# Sequential edits to a minibinder against Leptospira Rof

The target was the transcriptional antiterminator Rof from Leptospira.

Target sequence: MNVYVPVACDFYDRLEEIVLRKRKVSLEWIGENETQPVKTPKIRILDLVSANREEFAVLEGGEKIRLDKILKIES

Starting binder sequence: SLFRLLIRLFRRRIRRAESAREAYEIYEEFARVVAALAGSLSDDDEFEVERLYQRIERIYERLAEREAAQ

Predicted complex (target, then binder):
């Protein structure tokens, strides 16, 4: 989907808890032009930010992932 | 920004609400804050307001439904 539809509040809250507790997680996500998901190594999410009506996770290392691209969160 | 911190504060409060009455009081308090800032909110701020209203509504409905079932 090109247009961002905000993720469910419960999903957002799961991500915010990970940020606040500084937990390392692996995110399975799919890029805009990809057909196969990829997994991150176990990393921290530094922040959740909004811009232009889209919401993003800022990862250790500086990568930003729009929240609707995140398929799974693995502890 | 100060507004972002305010949103985070209200988000935490509504997440921890234990009754429909408490959720409604938080809604009213937030609505007064938004009204006081009318005209000074950016488009990104307005998006955050929409997201918080959606969260408050969902939590209020859950609590009200639970209480009606008791």
């Amino acid at each position: 989907m090109n247009v961002y539809v905000p993720v469910a509040c419960d999903f957002y809250d799961r991500l915010e808890e990970i940020v606040l507790r500084k937990r390392k997680v692996s995110l399975e996500w799919i890029g805009e032009n990809e057909t196969q998901p990829v997994k991150t190594p176990k990393i921290r999410i530094l922040d959740l930010v909004s811009a232009n009506r889209e919401e993003f996770a800022v990862l250790e290392g500086g990568e930003k992932i729009r929240l609707d691209k995140i398929l799974k969160i693995e502890s | 920004s100060l507004f972002r911190l305010l949103i985070r504060l209200f988000r935490r409060r509504i997440r921890r609400a234990e009754s429909a009455r408490e959720a409604y009081e938080i809604y009213e308090e937030f609505a007064r804050v938004v009204a006081a800032l009318a005209g000074s909110l950016s488009d990104d701020d307005e998006f955050e307001v929409e997201r918080l209203y959606q969260r408050i509504e969902r939590i209020y409905e859950r609590l009200a439904e639970r209480e009606a079932a008791q």

All structures and binding outcomes described here were predicted computationally, and none was measured in an assay.

## Mutant 1

Versus the starting design, changing binder glutamate 48 to leucine and arginine 55 to glycine gave far worse predicted binding. Glu48 had hydrogen-bonded to target Ser50, while Arg55 had rested against target Cys9 and formed a salt bridge with target Asp13. Neither new side chain could supply those polar interactions, and the binder could not be placed reliably. The starting design was retained.

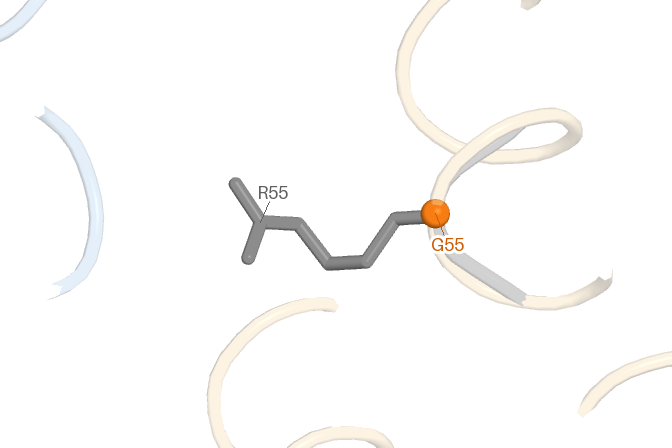
Arginine 55 to glycine, with the earlier binder overlaid on the new pose; close-ups show old side chains in gray, new ones in orange and any nearby target residues in blue. Throughout, dashed lines are the polar contacts of just the one model drawn; some don't hold up in repeat predictions, and the text doesn't count them.

## Mutant 2

Carrying phenylalanine 47 to asparagine and arginine 55 to lysine, the binder formed a far weaker predicted interaction than the starting design. Phe47 had lain against target Ser50, Arg53 and Glu55. Asparagine offered less packing surface, and lysine kept the charge but not arginine's broad guanidinium group. Either loss might explain the uncertain pose, and both edits were dropped.

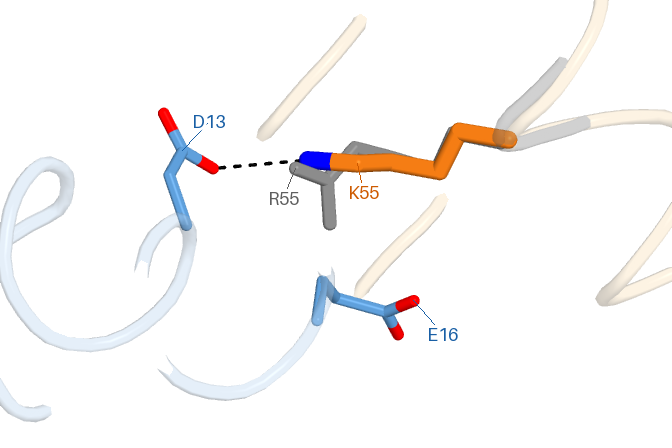
Arginine 55 to lysine near target Asp13 and Glu16, with the earlier binder overlaid.

## Mutant 3

As a result of changing arginine 11 to lysine, phenylalanine 47 to leucine and glutamate 48 to tyrosine, predicted affinity decreased sharply. Binder Arg11 had packed against target Tyr12 and paired with target Glu16, so these edits altered both contacting helices at once. No dependable pose emerged to apportion the loss, and the starting design stood.

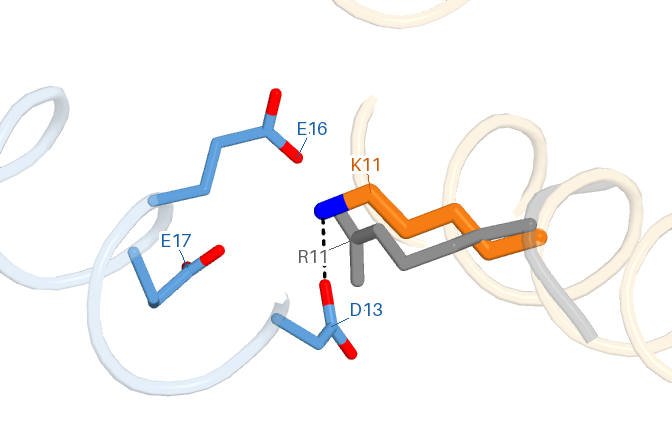
Arginine 11 to lysine near target Asp13, Glu16 and Glu17, with the earlier binder overlaid.

## Mutant 4

The affinity of the isoleucine 59 to threonine mutant was estimated to be higher than that of the starting design. Neither side chain at this helix 3 position touched the target consistently, and the only new contact put binder Glu48 near the like-charged target Glu55. The contacts therefore did not explain the gain. This became the best design so far.

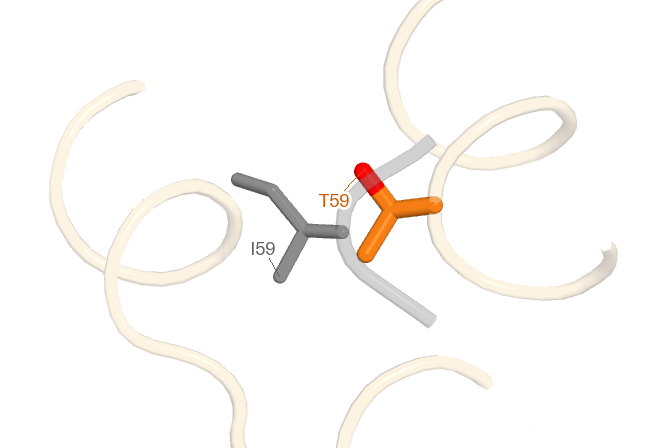
Isoleucine 59 to threonine, with no target residue nearby.

## Mutant 5

With arginine 8 to glutamine and phenylalanine 47 to isoleucine in place, the target was predicted to be engaged far worse than by the best design so far. Arg8, in helix 1, had formed a salt bridge with target Glu16 and leaned on target Leu20. The binder adopted a different pose in which neither new residue kept a stable contact, perhaps for lack of the charge, the aromatic ring or both. The edits were discarded.

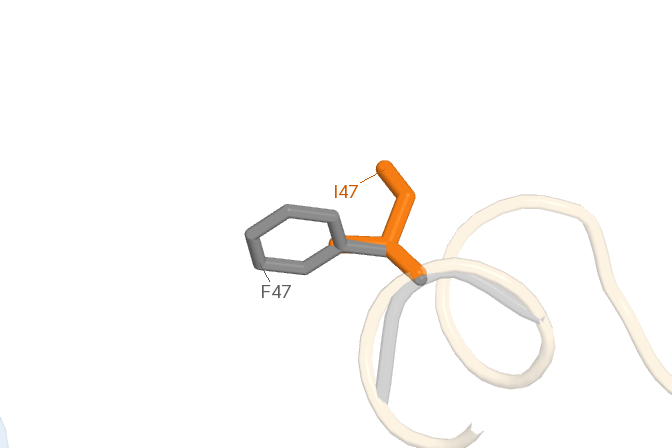
Phenylalanine 47 to isoleucine, with the earlier binder overlaid and no target residue nearby.

## Mutant 6

In comparison to the best design so far, the binder carrying arginine 11 to leucine and aspartate 44 to leucine showed a large loss of predicted affinity. Arg11 had made polar contacts with target Tyr12 and Glu16, and Asp44 had hydrogen-bonded to the backbone of target Asn52. Leucine's hydrocarbon side chain could replace none of these. The pose was uncertain, and neither edit was kept.

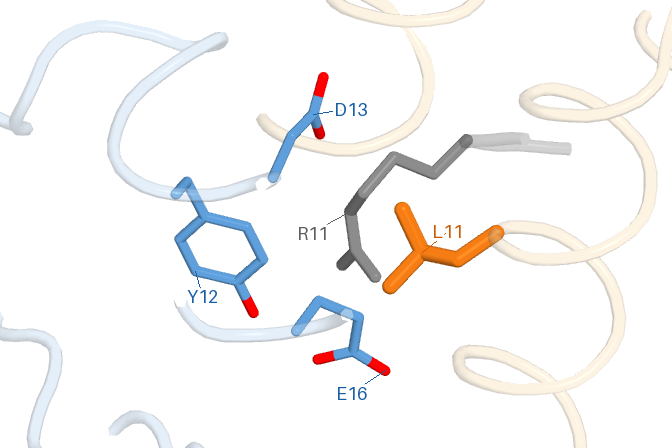
Arginine 11 to leucine near target Tyr12, Asp13 and Glu16.

## Mutant 7

Versus the best design so far, the mutant combining arginine 12 to histidine, aspartate 44 to phenylalanine and arginine 55 to glutamate was predicted to bind far worse and was set aside. Binder Arg12 had only grazed target Leu20. Likelier causes were the lost hydrogen-bond acceptor for target Asn52 and the reversed charge opposite target Asp13, although no reliable pose supported this.

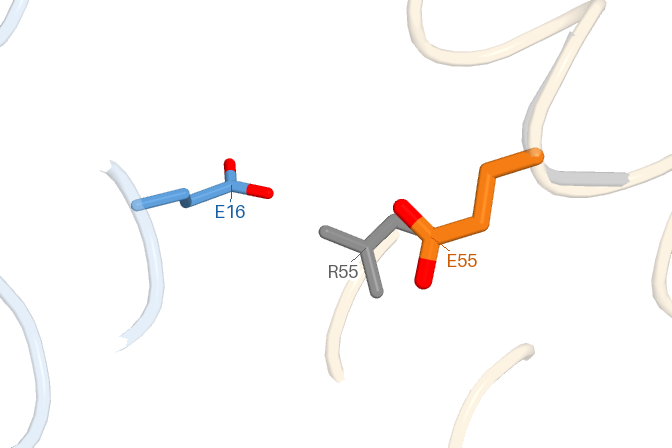
Arginine 55 to glutamate near target Glu16, with the earlier binder overlaid.

## Mutant 8

Carrying arginine 11 to proline, phenylalanine 47 to leucine and glutamate 48 to aspartate, the binder formed a much weaker modelled interaction than the best design so far. Proline removed a charged partner of target Glu16 and may have distorted helix 1, while leucine lacked the flat ring of Phe47. The binder's placement was unresolved, and the edits were dropped.

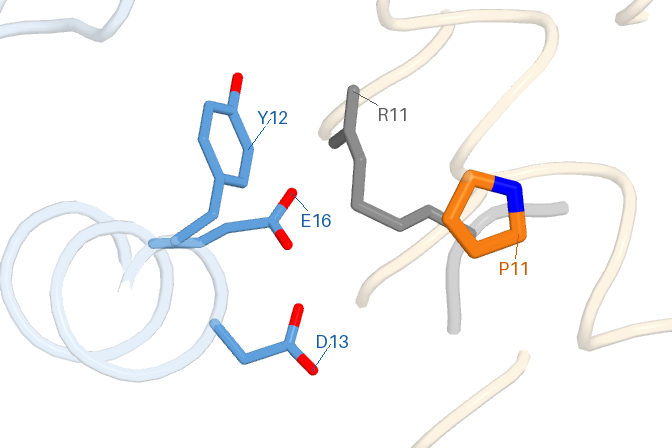
Arginine 11 to proline near target Tyr12, Asp13 and Glu16.

## Mutant 9

As a result of changing arginine 15 to lysine, phenylalanine 47 to histidine and glutamate 48 to tyrosine, computed affinity fell steeply. Arg15 had bridged target Asp13 and Glu16, whereas Lys15 paired with target Glu17, close to the like-charged target Arg21. His47 hydrogen-bonded to target Glu55, and Tyr48 to the backbone of target Ser50, but binder Glu50 lost its salt bridge to target Arg53. The new contacts apparently did not compensate, and no edit was retained.

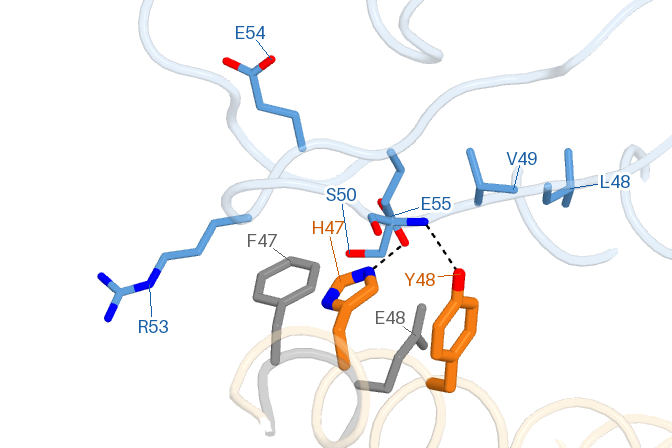
Phenylalanine 47 to histidine and glutamate 48 to tyrosine near target Val49, Ser50, Arg53 and Glu55.

## Mutant 10

For the mutant with arginine 32 to glycine and arginine 58 to glutamate, affinity was estimated to be higher than that of the best design so far. Position 32, in helix 2, made no lasting target contact, and position 58 only brushed target Cys9 before and after. Binder Glu48 no longer sat near target Glu55, possibly easing repulsion. Both edits were carried forward.

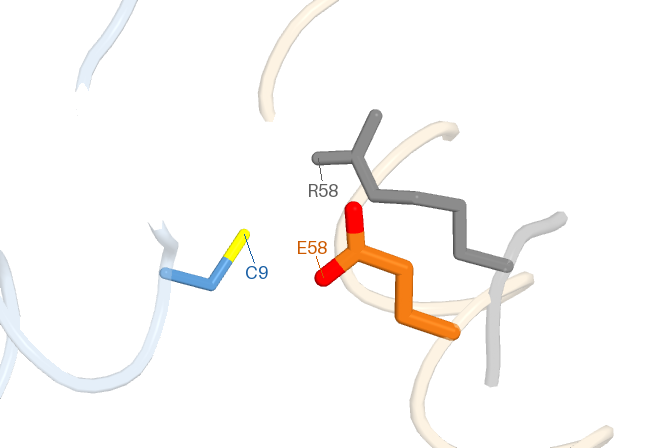
Arginine 58 to glutamate near target Cys9.

## Mutant 11

With arginine 12 to valine, glutamate 48 to aspartate and glutamine 54 to glutamate in place, the target was predicted to be engaged better than by the best design so far. The shorter Asp48 preserved the hydrogen bond to target Ser50, Val12 lightly touched target Leu20, and position 54 still lacked a stable contact. The gain may have been indirect, as binder Arg8 regained contact with target Glu16 and Leu20, and Arg11 its hydrogen bond to target Tyr12. All three edits were kept.

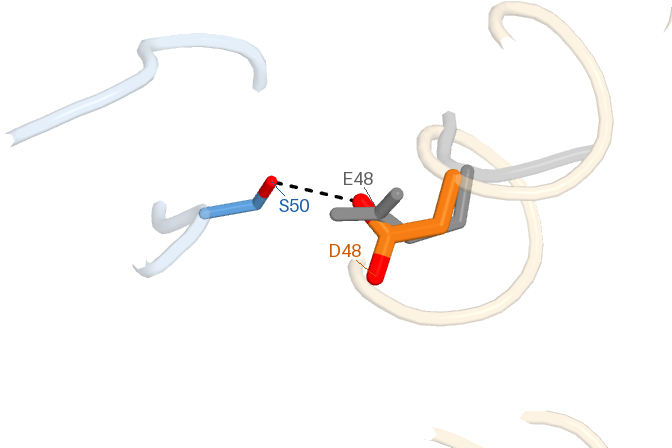
Glutamate 48 to aspartate near target Ser50.

## Mutant 12

In comparison to the best design so far, the binder carrying arginine 15 to tyrosine, aspartate 44 to leucine and phenylalanine 47 to methionine showed a large loss of computed affinity. Position 15 exchanged salt bridges with target Asp13, Glu16 and Glu17 for contacts with target Leu20 and Arg21. Met47 still lay against target Arg53 and Glu55, but Leu44 disengaged. Lost charge pairing along helix 1 plausibly contributed, and the edits were discarded.

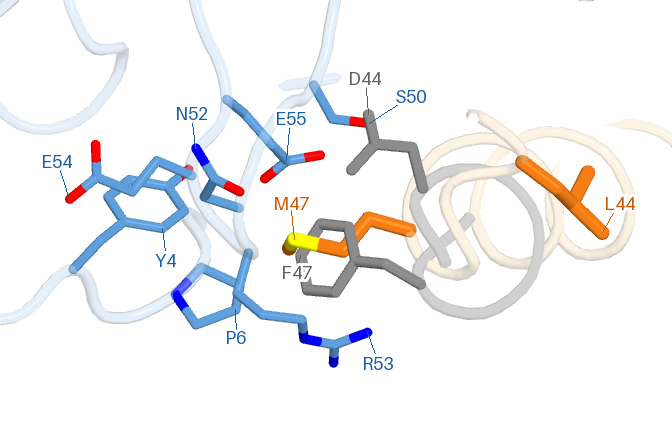
Phenylalanine 47 to methionine and aspartate 44 to leucine near target Pro6, Asn52, Arg53 and Glu55.

## Mutant 13

Versus the best design so far, the mutant with arginine 4 to lysine and phenylalanine 10 to alanine was predicted to bind better. Arg4 had paired with target Asp47 and hydrogen-bonded to the backbone of target Leu48. Lys4 made no persistent contact, nor did either residue at position 10. The contacts left the gain unexplained. Both edits were carried forward.

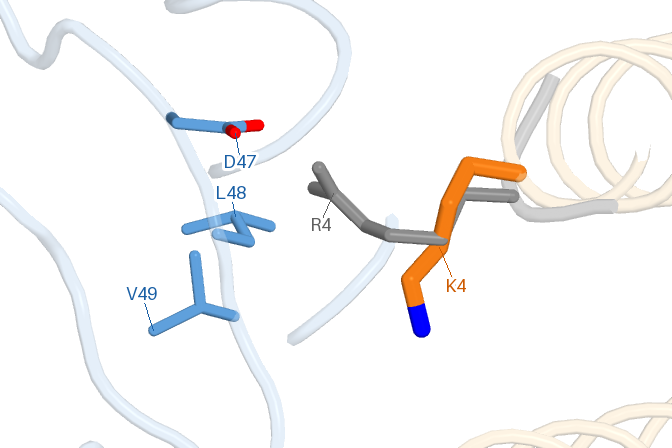
Arginine 4 to lysine near target Asp47, Leu48 and Val49.

## Mutant 14

Carrying alanine 23 to valine, the binder formed a predicted interaction that roughly matched that of the best design so far. This helix 2 position stayed out of the interface. Binder Arg55 gained a hydrogen bond to the backbone of target Cys9 without evident benefit, and the edit was not adopted.

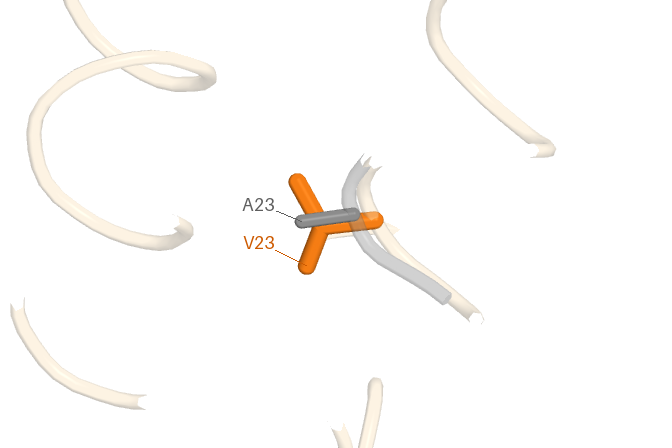
Alanine 23 to valine, with no target residue nearby.

## Mutant 15

As a result of changing leucine 52 to valine and arginine 55 to glutamine, predicted affinity decreased. Binder position 52 had no stable target contact in either form. Gln55 still touched target Cys9 but offered target Asp13 a hydrogen bond in place of a salt bridge, and binder Arg11 lost its polar contacts with target Tyr12 and Glu16. Weaker charge pairing was a likely cause, and neither edit was kept.

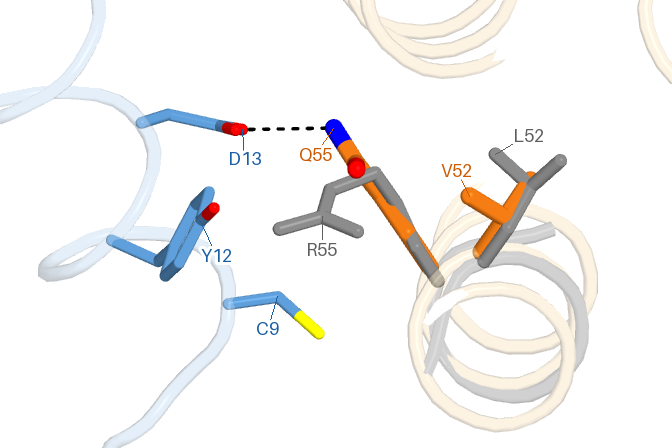
Arginine 55 to glutamine and leucine 52 to valine, with target Cys9, Tyr12 and Asp13.

## Mutant 16

The affinity of the glutamate 61 to aspartate mutant was estimated to be close to that of the best design so far. The edit preserved the charge at a helix 3 position outside the interface, consistent with the neutral result. It was not carried forward.

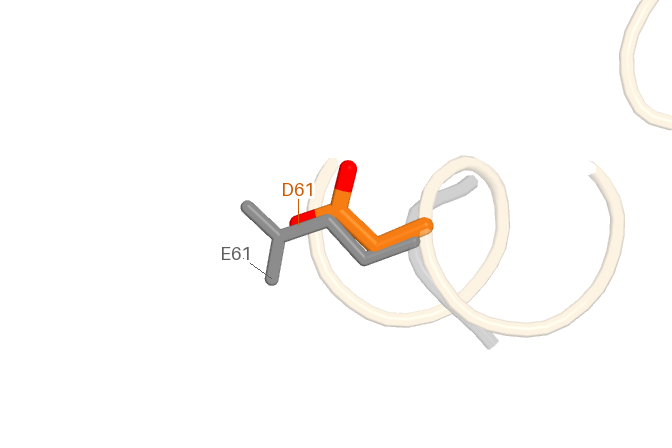
Glutamate 61 to aspartate, with no target residue nearby.

## Mutant 17

With alanine 23 to valine and serine 40 to leucine in place, the target was predicted to be engaged about as well as by the best design so far. Neither position, in helix 2 and a loop respectively, held a target contact before or after. As in mutant 14, binder Arg55 reached the backbone of target Cys9. The edits were left out.

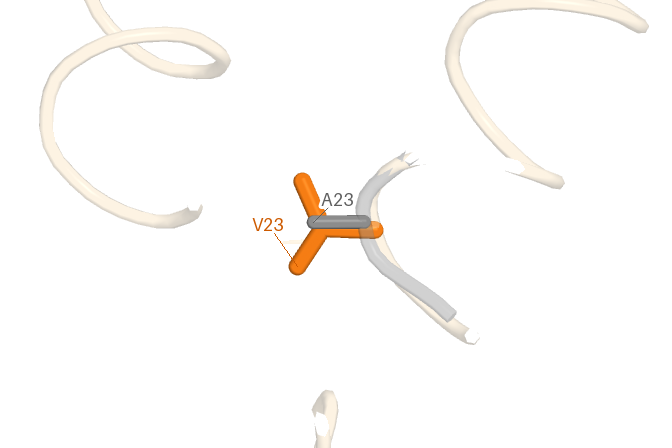
Alanine 23 to valine, with no target residue in range.

## Mutant 18

In comparison to the best design so far, the binder carrying arginine 15 to alanine, phenylalanine 47 to tryptophan and arginine 51 to valine showed a large loss of predicted affinity. Ala15 gave up the salt bridges to the target's acidic helix. Val51 still touched target Pro6 but lost arginine's bonds to target Glu55 and the backbone of target Val7. Broader packing by Trp47, extending to target Tyr4, apparently could not compensate, and the edits were dropped.

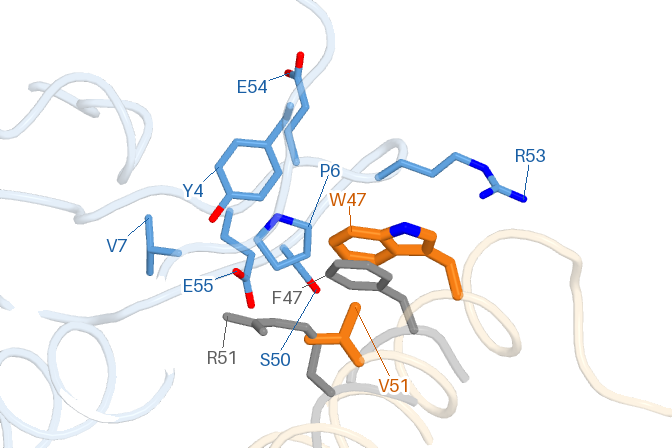
Phenylalanine 47 to tryptophan and arginine 51 to valine near target Tyr4, Pro6, Val7, Arg53 and Glu55.

## Final design and target preferences

Mutant 13 was the best overall, with far better predicted binding than the start and a confidently modelled interface. It carried Lys4, Ala10, Val12, Gly32, Asp48, Glu54, Glu58 and Thr59.

Final binder sequence: SLFKLLIRLARVRIRRAESAREAYEIYEEFAGVVAALAGSLSDDDEFDVERLYERIEETYERLAEREAAQ

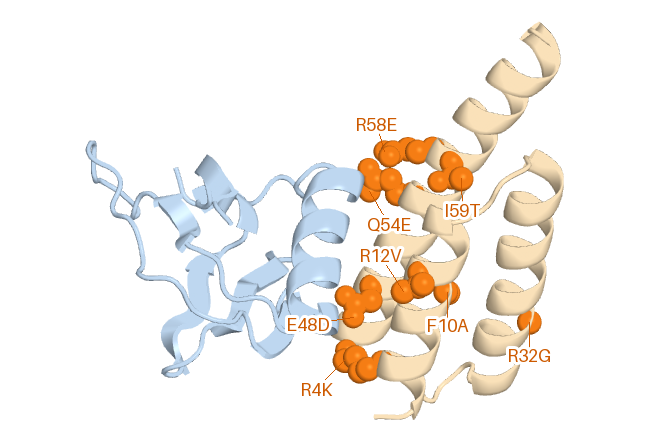
The final complex, with the target in pale blue, the binder in pale orange and side chains differing from the start as orange spheres.

The predictions favored arginines at binder positions 8, 11, 15 and 55, facing the acidic patch of target Asp13, Glu16 and Glu17. Along helix 3, they favored Phe47 against target Arg53 and Glu55, with Glu50 and Arg51 supplying the complementary charges. Hydrogen-bond acceptors completed the interface: Asp44 for the backbone of target Asn52, and aspartate or glutamate at position 48 for target Ser50.

The predictions argued against replacing these arginines, Phe47 or Asp44. Every mutant that did so fared worse, even with lysine for arginine, although each carried several edits and none isolated a cause. The contacts of binder Arg4 appeared dispensable, and the predicted gains came from mostly peripheral edits that left the central interactions intact.